# Side-chain swaps in a minibinder against a bacterial DUF4160 domain-containing protein

The target, a DUF4160 domain-containing protein: MPEVLRKQGFTFYFFSDEHLPIHIHVRKGDGEARFEFTNDGKVELKRSVNMKVSELKTAQILAEAYQDEIIDEWVKYFNK

The starting binder: DYRIRPETLRQLLGMAGGMAANVTALLAERPGDEELRRLRDETVRLAAEYAAVLREMLAHPDDHTREQYDRARDLYRRMNRARKAFVARVAQ

A model of the two together, with the target as the first chain:
Amino acid sequence: MPEVLRKQGFTFYFFSDEHLPIHIHVRKGDGEARFEFTNDGKVELKRSVNMKVSELKTAQILAEAYQDEIIDEWVKYFNK
Amino acid sequence: DYRIRPETLRQLLGMAGGMAANVTALLAERPGDEELRRLRDETVRLAAEYAAVLREMLAHPDDHTREQYDRARDLYRRMNRARKAFVARVAQ
């Protein structure tokens, strides 16, 4: 599972198998979330477990801020 | 290694259009802000250039080059930077 980046105690990573739309998984402690990239360039929360609302907001902001790197890594990792 | 799957190219193309549409709609709510207009114009221009490269790649999905890949990557980064600056000013 490629780790894409770590920030503020969050680890952003991909699963080995994926489907579109482009998405990113995030972990902090026992909490996990999945965000998808929408056509307007925003990040939409699709799933979460054991993550506070404040943590989800921060994770979303970070995913939006580092969108370039996440997209670049997606394209490189899933390039069949 | 510099290949991009067709379905991924199609999503990226949709995102370019969506970003351009979003900043255009937000500017219409603030018609007198010349800096917002400049940032919108830059975002839209870069989105159009990015979309053009993506369409070239989609037309020949097994034959695109490292040069096309690198150009698309650069345009995406620049477009997203301009869009972020636009959104930051709207939030002021």
């Amino acid at each position: 599972m490629p780790e894409v980046l770590r920030k503020q105690g969050f680890t952003f990573y991909f699963f080995s198998d994926e489907h579109l739309p482009i998405h990113i998984h995030v972990r902090k402690g026992d909490g996990e979330a999945r965000f998808e990239f929408t056509n307007d360039g925003k990040v939409e929360l699709k799933r979460s477990v054991n993550m506070k609302v404040s943590e989800l907001k921060t994770a979303q902001i970070l995913a939006e801020a580092y969108q370039d790197e996440i997209i670049d890594e997606w394209v490189k990792y899933f390039n069949k | 290694d510099y290949r991009i799957r067709p379905e991924t190219l199609r999503q990226l193309l949709g995102m370019a259009g969506g970003m351009a549409a979003n900043v255009t709609a937000l500017l219409a709510e603030r018609p007198g802000d010349e800096e917002l207009r400049r940032l919108r114009d830059e975002t839209v221009r870069l989105a159009a250039e990015y979309a053009a490269v993506l369409r070239e790649m989609l037309a020949h999905p097994d034959d695109h080059t490292r040069e096309q890949y690198d150009r698309a990557r650069d345009l995406y980064r620049r477009m997203n930077r301009a869009r972020k600056a636009f959104v930051a000013r709207v939030a002021q």

All structures and binding effects here were computed, not measured, and may be mistaken.

## Helix 1 and the loop before it

In the first mutant, binder Thr8 went to Ile, and the predicted grip on the target loosened. Both side chains only grazed the target's Leu20, Trp74 and Val75, with Ile trading a light touch on Ile22 for Phe78 and Asn79. The binder's opening loop also gained backbone hydrogen bonds to target Asn79, so the contacts did not explain the loss. Thr8 stayed.

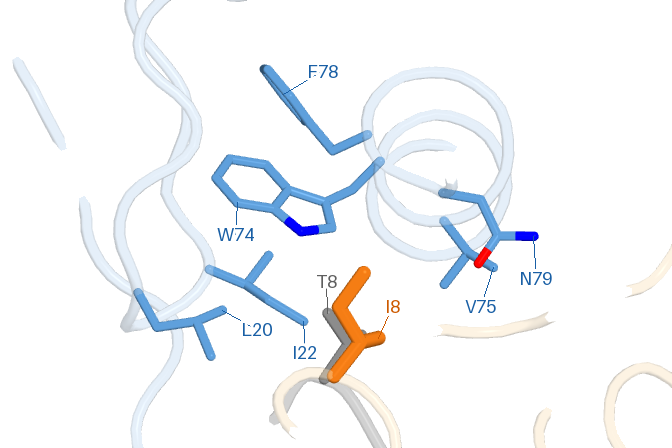
Thr8 to Ile, with the old side chain gray, the new one orange, and target residues including Leu20, Trp74 and Val75 blue. Throughout, dashed lines are the polar contacts of just the one model drawn; some don't hold up in repeat predictions, and the text doesn't count them.

Applied together, Gly14 to Asn, Gly18 to Leu and Arg83 to Tyr were predicted to be very detrimental to binding, and the mutant could not be placed reliably on the target. The glycines had lain against the target loop at Asn39 and Asp40, and Arg83 near its Gly41 and Gln67. Larger side chains may have crowded that loop, though no single swap could be blamed.

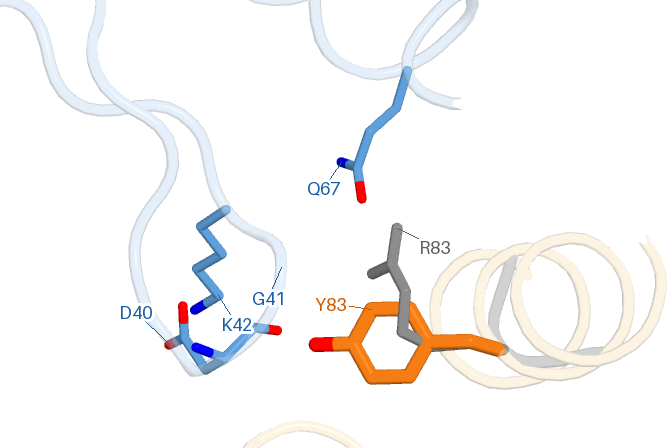
Arg83 to Tyr, overlaid on the earlier design's pose, with target Asp40, Gly41, Lys42 and Gln67.

Carrying Gln11 to Phe, the modelled complex appeared about as stable as the best design so far. Gln had rested on target Pro21 and Ile22 and hydrogen-bonded to the backbone of Ile22 and Phe37. Phe gave up those bonds but spread onto target Leu20, so added nonpolar contact may have offset the loss. Gln11 was kept.

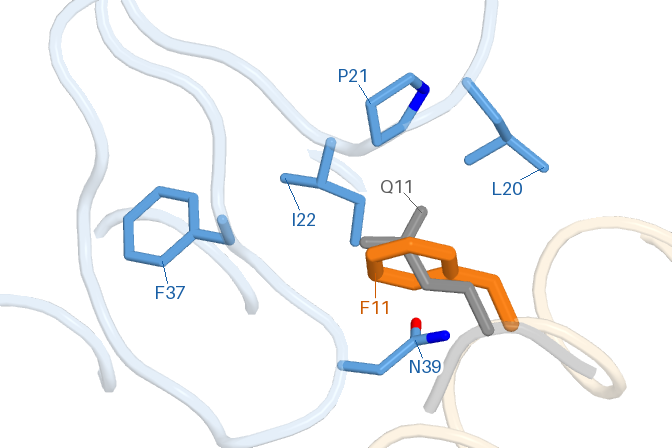
Gln11 to Phe, with target Leu20, Pro21, Ile22 and Phe37.

The predicted effect of Asp1 to Glu, Arg5 to Phe and Met19 to Asp was much weaker binding. Phe could not keep Arg5's salt bridge to target Glu18, and Asp19 only brushed target Gly41, where Met had packed. Position 1 made little contact either way. Either loss could have mattered, and the swaps were dropped.

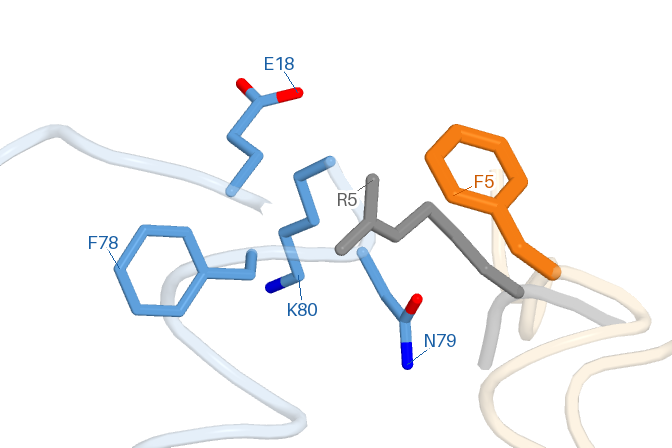
Arg5 to Phe, with target Glu18, Phe78, Asn79 and Lys80.

## Helix 3 along the target's helix

With Asn80 swapped to Lys, the computed grip loosened sharply. Asn had hydrogen-bonded to target Asp68, whereas the mutant had no dependable bound arrangement. A positive charge beside an aspartate might look attractive, but this spot apparently suited a short amide better than a long, flexible amine.

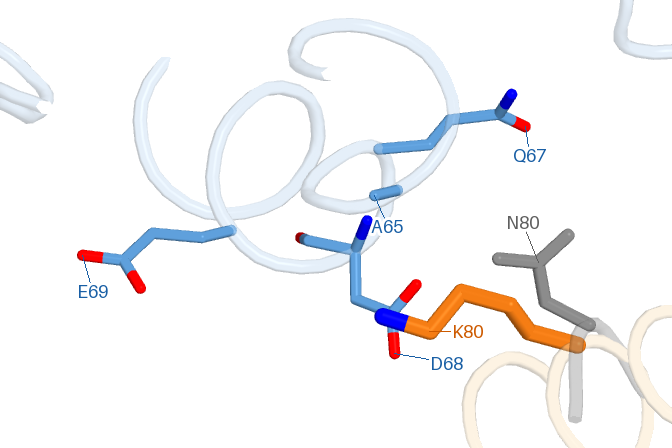
Asn80 to Lys, overlaid on the earlier design's pose, with target Ala65, Gln67, Asp68 and Glu69.

On its own, Arg77 to Gln was predicted to be highly detrimental. Arg had lain against target Asp68, while the shorter, neutral Gln made no lasting contact, and neighboring binder Tyr76 lost its hydrogen bond to target Gln67. Arginine's reach and charge probably both suited this acidic stretch. The starting binder remained the best design so far.

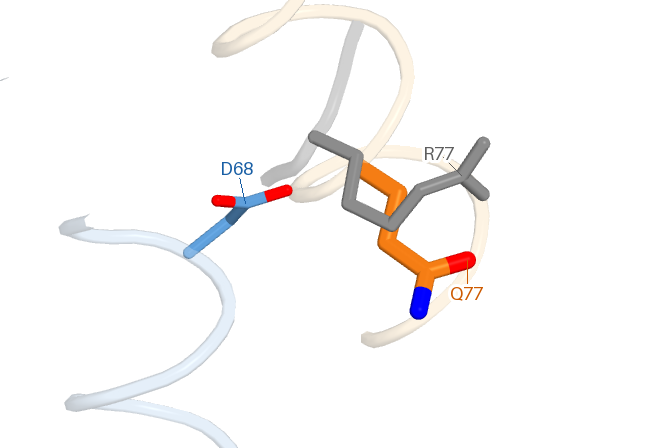
Arg77 to Gln, with target Asp68.

With Ile4 to Val, Lys84 to Met and Val87 to Asn, the modelled complex appeared more stable than the best design so far. Val4 sat on target Val75 as Ile had. Position 84 exchanged a hydrogen bond to the backbone of target Ala65 for packing against Glu64, and position 87 stayed off the target. Binder Asn80 also settled against target Gln67. No swap could be credited alone, and all three were carried forward.

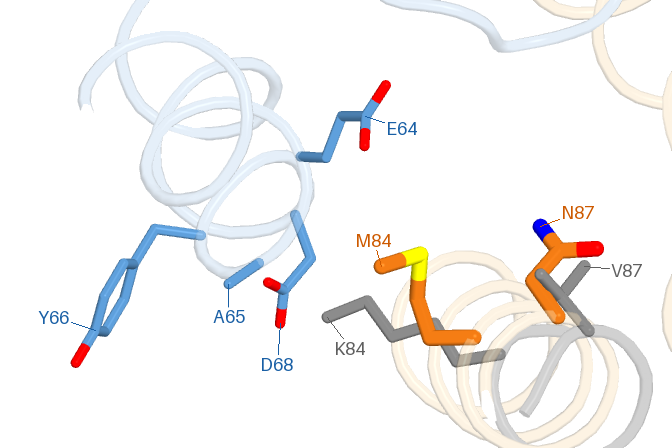
Lys84 to Met and Val87 to Asn, with target Glu64, Ala65, Tyr66 and Asp68.

## The binder's opening loop and the middle of helix 1

The expected effect of Arg5 to Trp, Met15 to Leu and Arg83 to Phe was much weaker binding. The aromatic rings still touched the target, but lost Arg5's salt bridge to its Glu18 and Arg83's hydrogen bond to its Gly41 backbone. Leu15 kept Met's contact with target Asn39 but not with Phe37. The new packing apparently did not repay these losses.

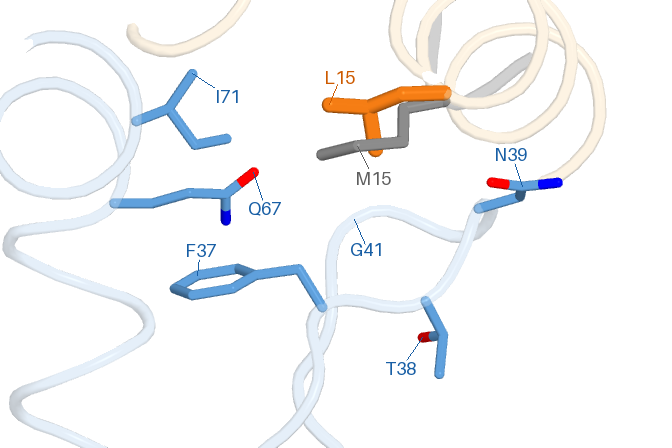
Met15 to Leu, with target residues including Phe37, Asn39 and Ile71.

The predicted grip of the mutant with Arg3 to Lys, Val4 to Gln and Gln11 to Ile loosened greatly. Position 3 stayed marginal, and Gln4 left target Val75 to hydrogen-bond with Asn79. Ile11 held on to target Ile22 but lost Pro21 and the backbone hydrogen bonds. Unlike Phe earlier, it gained no packing on target Leu20 in return, which may have contributed.

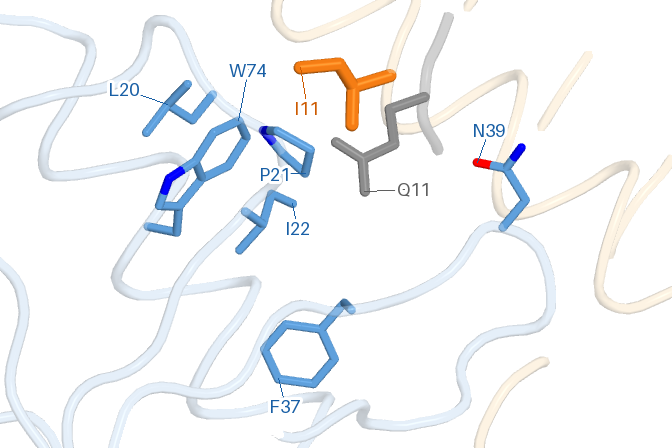
Gln11 to Ile, with target residues including Pro21, Ile22 and Phe37.

Applied to the same binder, Arg3 to Trp, Met15 to His and Arg77 to Ile were predicted to harm binding severely. Trp3 made a backbone hydrogen bond to target Asn79, and His15 kept target Phe37 while bonding to the Thr38 backbone. Ile77 still touched target Asp68, although binder Met84 left Glu64. The contacts explained little, but removing the charge at 77 was a plausible cost.

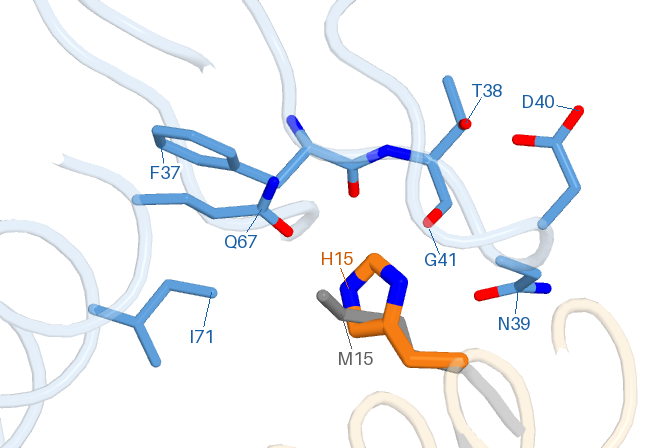
Met15 to His, with target residues including Phe37, Thr38 and Asn39.

Carrying Arg3 to Lys, Leu12 to Met and Tyr69 to Val, the computed complex looked far less stable than the best design so far. Lys3 bonded through its backbone to target Asn79, and Met12, like Leu, only skimmed target Ile71. The small Val69 lost Tyr's contact with target Val75, and binder Arg77 and Met84 lost their packing too. The causes could not be separated.

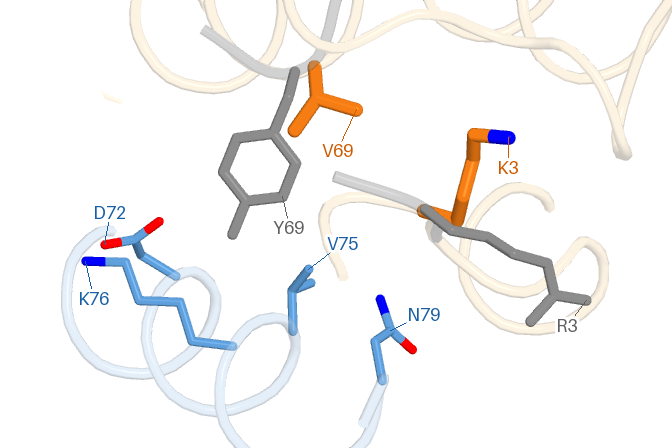
Tyr69 to Val and Arg3 to Lys, with target Asp72, Val75, Lys76 and Asn79.

## The target's acidic patch and its surroundings

The predicted effect of Thr8 to Ile, Glu34 to Arg and Tyr76 to Arg was stronger binding. Tyr76 had hydrogen-bonded to target Gln67. Arg instead formed salt bridges with target Asp68 and Asp72 while still lying on Ile71, and binder Arg77 gained a salt bridge to target Glu69. Position 34 made no steady contact, and Ile8, still loosely placed, had been unfavorable alone. Arg76 was therefore the likeliest contributor, though it was not isolated. All three swaps were carried forward.

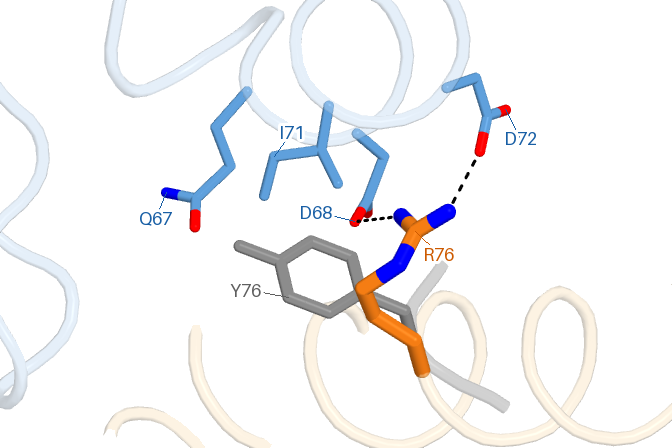
Tyr76 to Arg, with target Gln67, Asp68, Ile71 and Asp72.

With Arg5 to Ile, Glu7 to Arg and Leu12 to Pro, the modelled grip loosened. Ile5 lost Arg's hydrogen bond to the backbone of target Phe78, while position 7 left target Leu20 for a salt bridge with Glu18. Pro12 lost Leu's light contacts and, lacking a backbone NH, may have disturbed helix 1. None was kept.

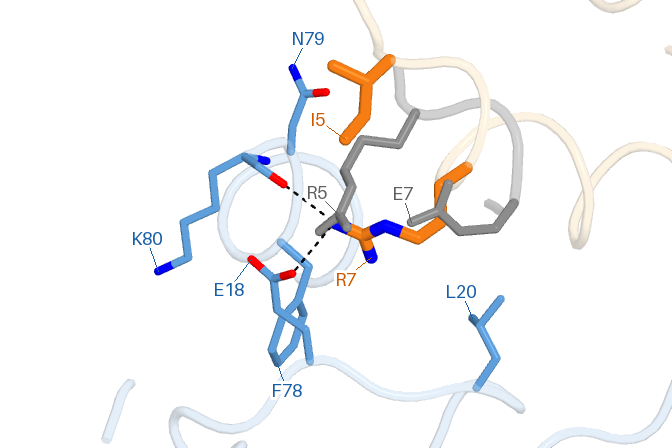
Arg5 to Ile and Glu7 to Arg, with target residues including Glu18, Leu20 and Phe78.

Together, Val4 to Tyr, Ile8 to Val and Asn22 to Lys were predicted to be strongly detrimental. Local changes looked mild: Tyr4 stayed on target Val75, Val8 nestled against Trp74, and Lys22 lost a faint touch on Asp40. Farther off, salt bridges from binder Arg76 to target Asp68 and from binder Arg77 to target Glu69 disappeared, suggesting that the binder had shifted.

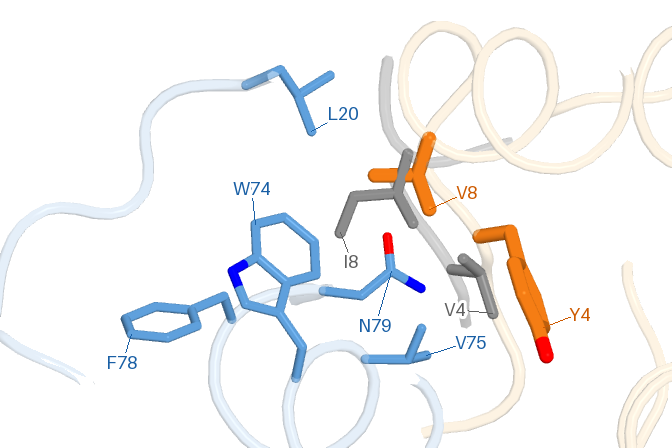
Ile8 to Val and Val4 to Tyr, with target residues including Trp74, Val75 and Phe78.

Carrying Met19 to Ile, the modelled complex seemed about as stable as the best design so far. Both side chains rested on target Gly41. A backbone hydrogen bond to target Asn39 was lost, apparently at little cost, and Met19 stayed.

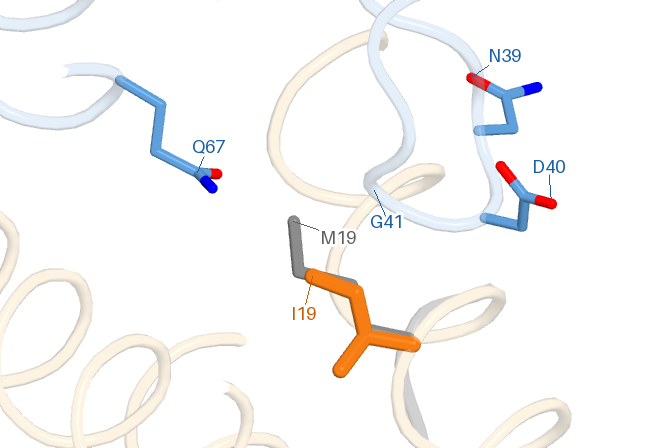
Met19 to Ile, with target Asn39, Asp40, Gly41 and Gln67.

The expected result of Glu7 to Lys, Arg76 to Tyr and Arg77 to His was far weaker binding. Lys7 lay on target Leu20 as Glu had. Tyr76 and His77 hydrogen-bonded to target Gln67 and Asp72 respectively, but the arginines' salt bridges to Asp68, Glu69 and Asp72 were gone. Largely neutral side chains seemed a poor substitute for positive charge over this patch.

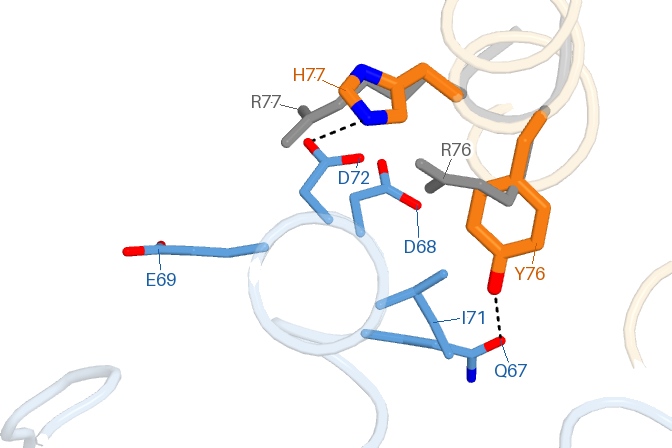
Arg76 to Tyr and Arg77 to His, with target residues including Asp68, Glu69 and Asp72.

With Asn22 to Gln, Tyr69 to His and Arg76 to Lys, the predicted grip neither tightened nor loosened appreciably. Lys76 preserved the salt bridges to target Asp68 and Asp72 and the contact with Ile71, suggesting that either long cation could serve. Gln22 remained peripheral. His69 let go of target Val75, but binder Ile8 packed there, perhaps compensating. The swaps were not adopted.

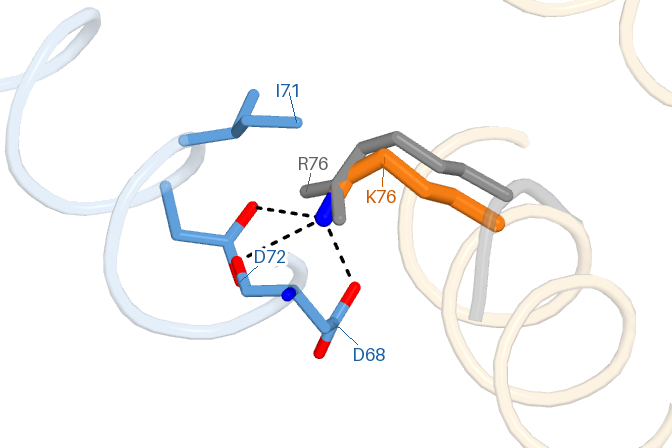
Arg76 to Lys, with target Asp68, Ile71 and Asp72.

## Around the target's Ile71

Applied alone, Leu12 to Lys was predicted to be very damaging to binding. Leu had lightly touched target Ile22, Ile71 and Val75, and Lys still grazed the latter two. Elsewhere, binder Val4 left target Val75 and binder Arg77 lost its salt bridge to target Glu69. Placing a charge among nonpolar groups probably cost it water without supplying a partner.

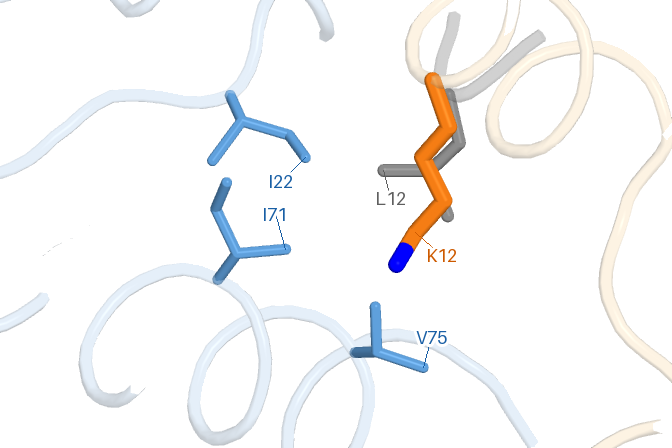
Leu12 to Lys, with target Ile22, Ile71 and Val75.

Carrying binder Ala72 to Thr, the computed complex appeared more stable than the best design so far. Neither residue made steady contact with the target. Binder Leu12 now packed against target Ile71, Arg76 against target Asp68, and Asn22 bonded to the backbone of target Asp40, while binder Met15 and Met19 lost contacts with that same loop. The benefit was presumably indirect, perhaps a small repositioning of the helices. The swap was kept.

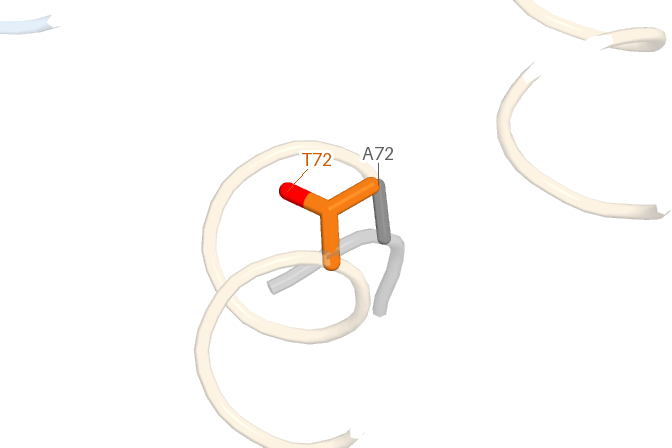
Ala72 to Thr, with no target residue close enough to be drawn.

## What this target wanted from a binder

The best design overall combined Ile4 to Val, Thr8 to Ile, Glu34 to Arg, Ala72 to Thr, Tyr76 to Arg, Lys84 to Met and Val87 to Asn. It was predicted to bind far better than the starting binder, with a confidently modelled interface.

Its sequence: DYRVRPEILRQLLGMAGGMAANVTALLAERPGDRELRRLRDETVRLAAEYAAVLREMLAHPDDHTREQYDRTRDLRRRMNRARMAFNARVAQ

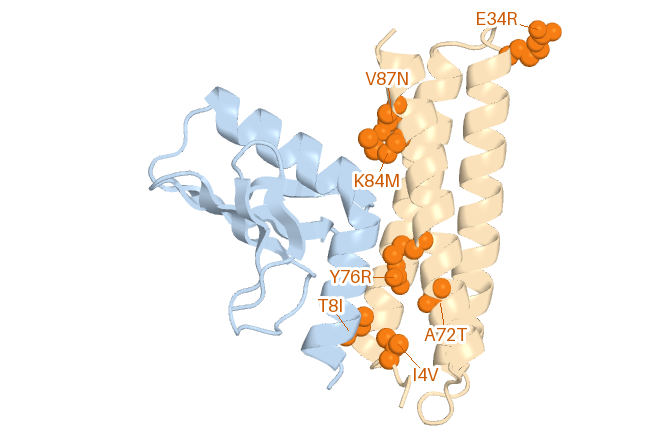
The whole final complex, with the target pale blue, the binder pale orange, and side chains that differ from the start as orange spheres.

The predictions favored long, positive side chains on helix 3 facing the target's Asp68, Glu69 and Asp72: Arg or Lys at binder position 76, and Arg at 77, although Arg77 made no firm contact in the final model. Binder Arg73, never swapped, also paired with target Asp72. Charge was not welcome everywhere, since position 80 did far better with Asn, hydrogen-bonded to target Asp68, than with Lys.

Beside that patch, the predictions favored nonpolar packing, with binder Leu12 and Met15 on target Ile71, Met15 also on target Phe37, and binder Val4 and Tyr69 on target Val75. Position 11 accepted either Gln bonded to the target's backbone or Phe spread across its Leu20 to Ile22 loop. Position 19 accepted Met or Ile, and Thr was preferred to Ala at 72 despite lying off the interface.

The clearest things to avoid were Lys at binder positions 12 and 80 and Gln at 77, each tested alone. Replacing Arg5, enlarging Gly14 and Gly18, and putting proline in helix 1 were also disfavored by the predictions, but only in company with other swaps, so those warnings were less certain.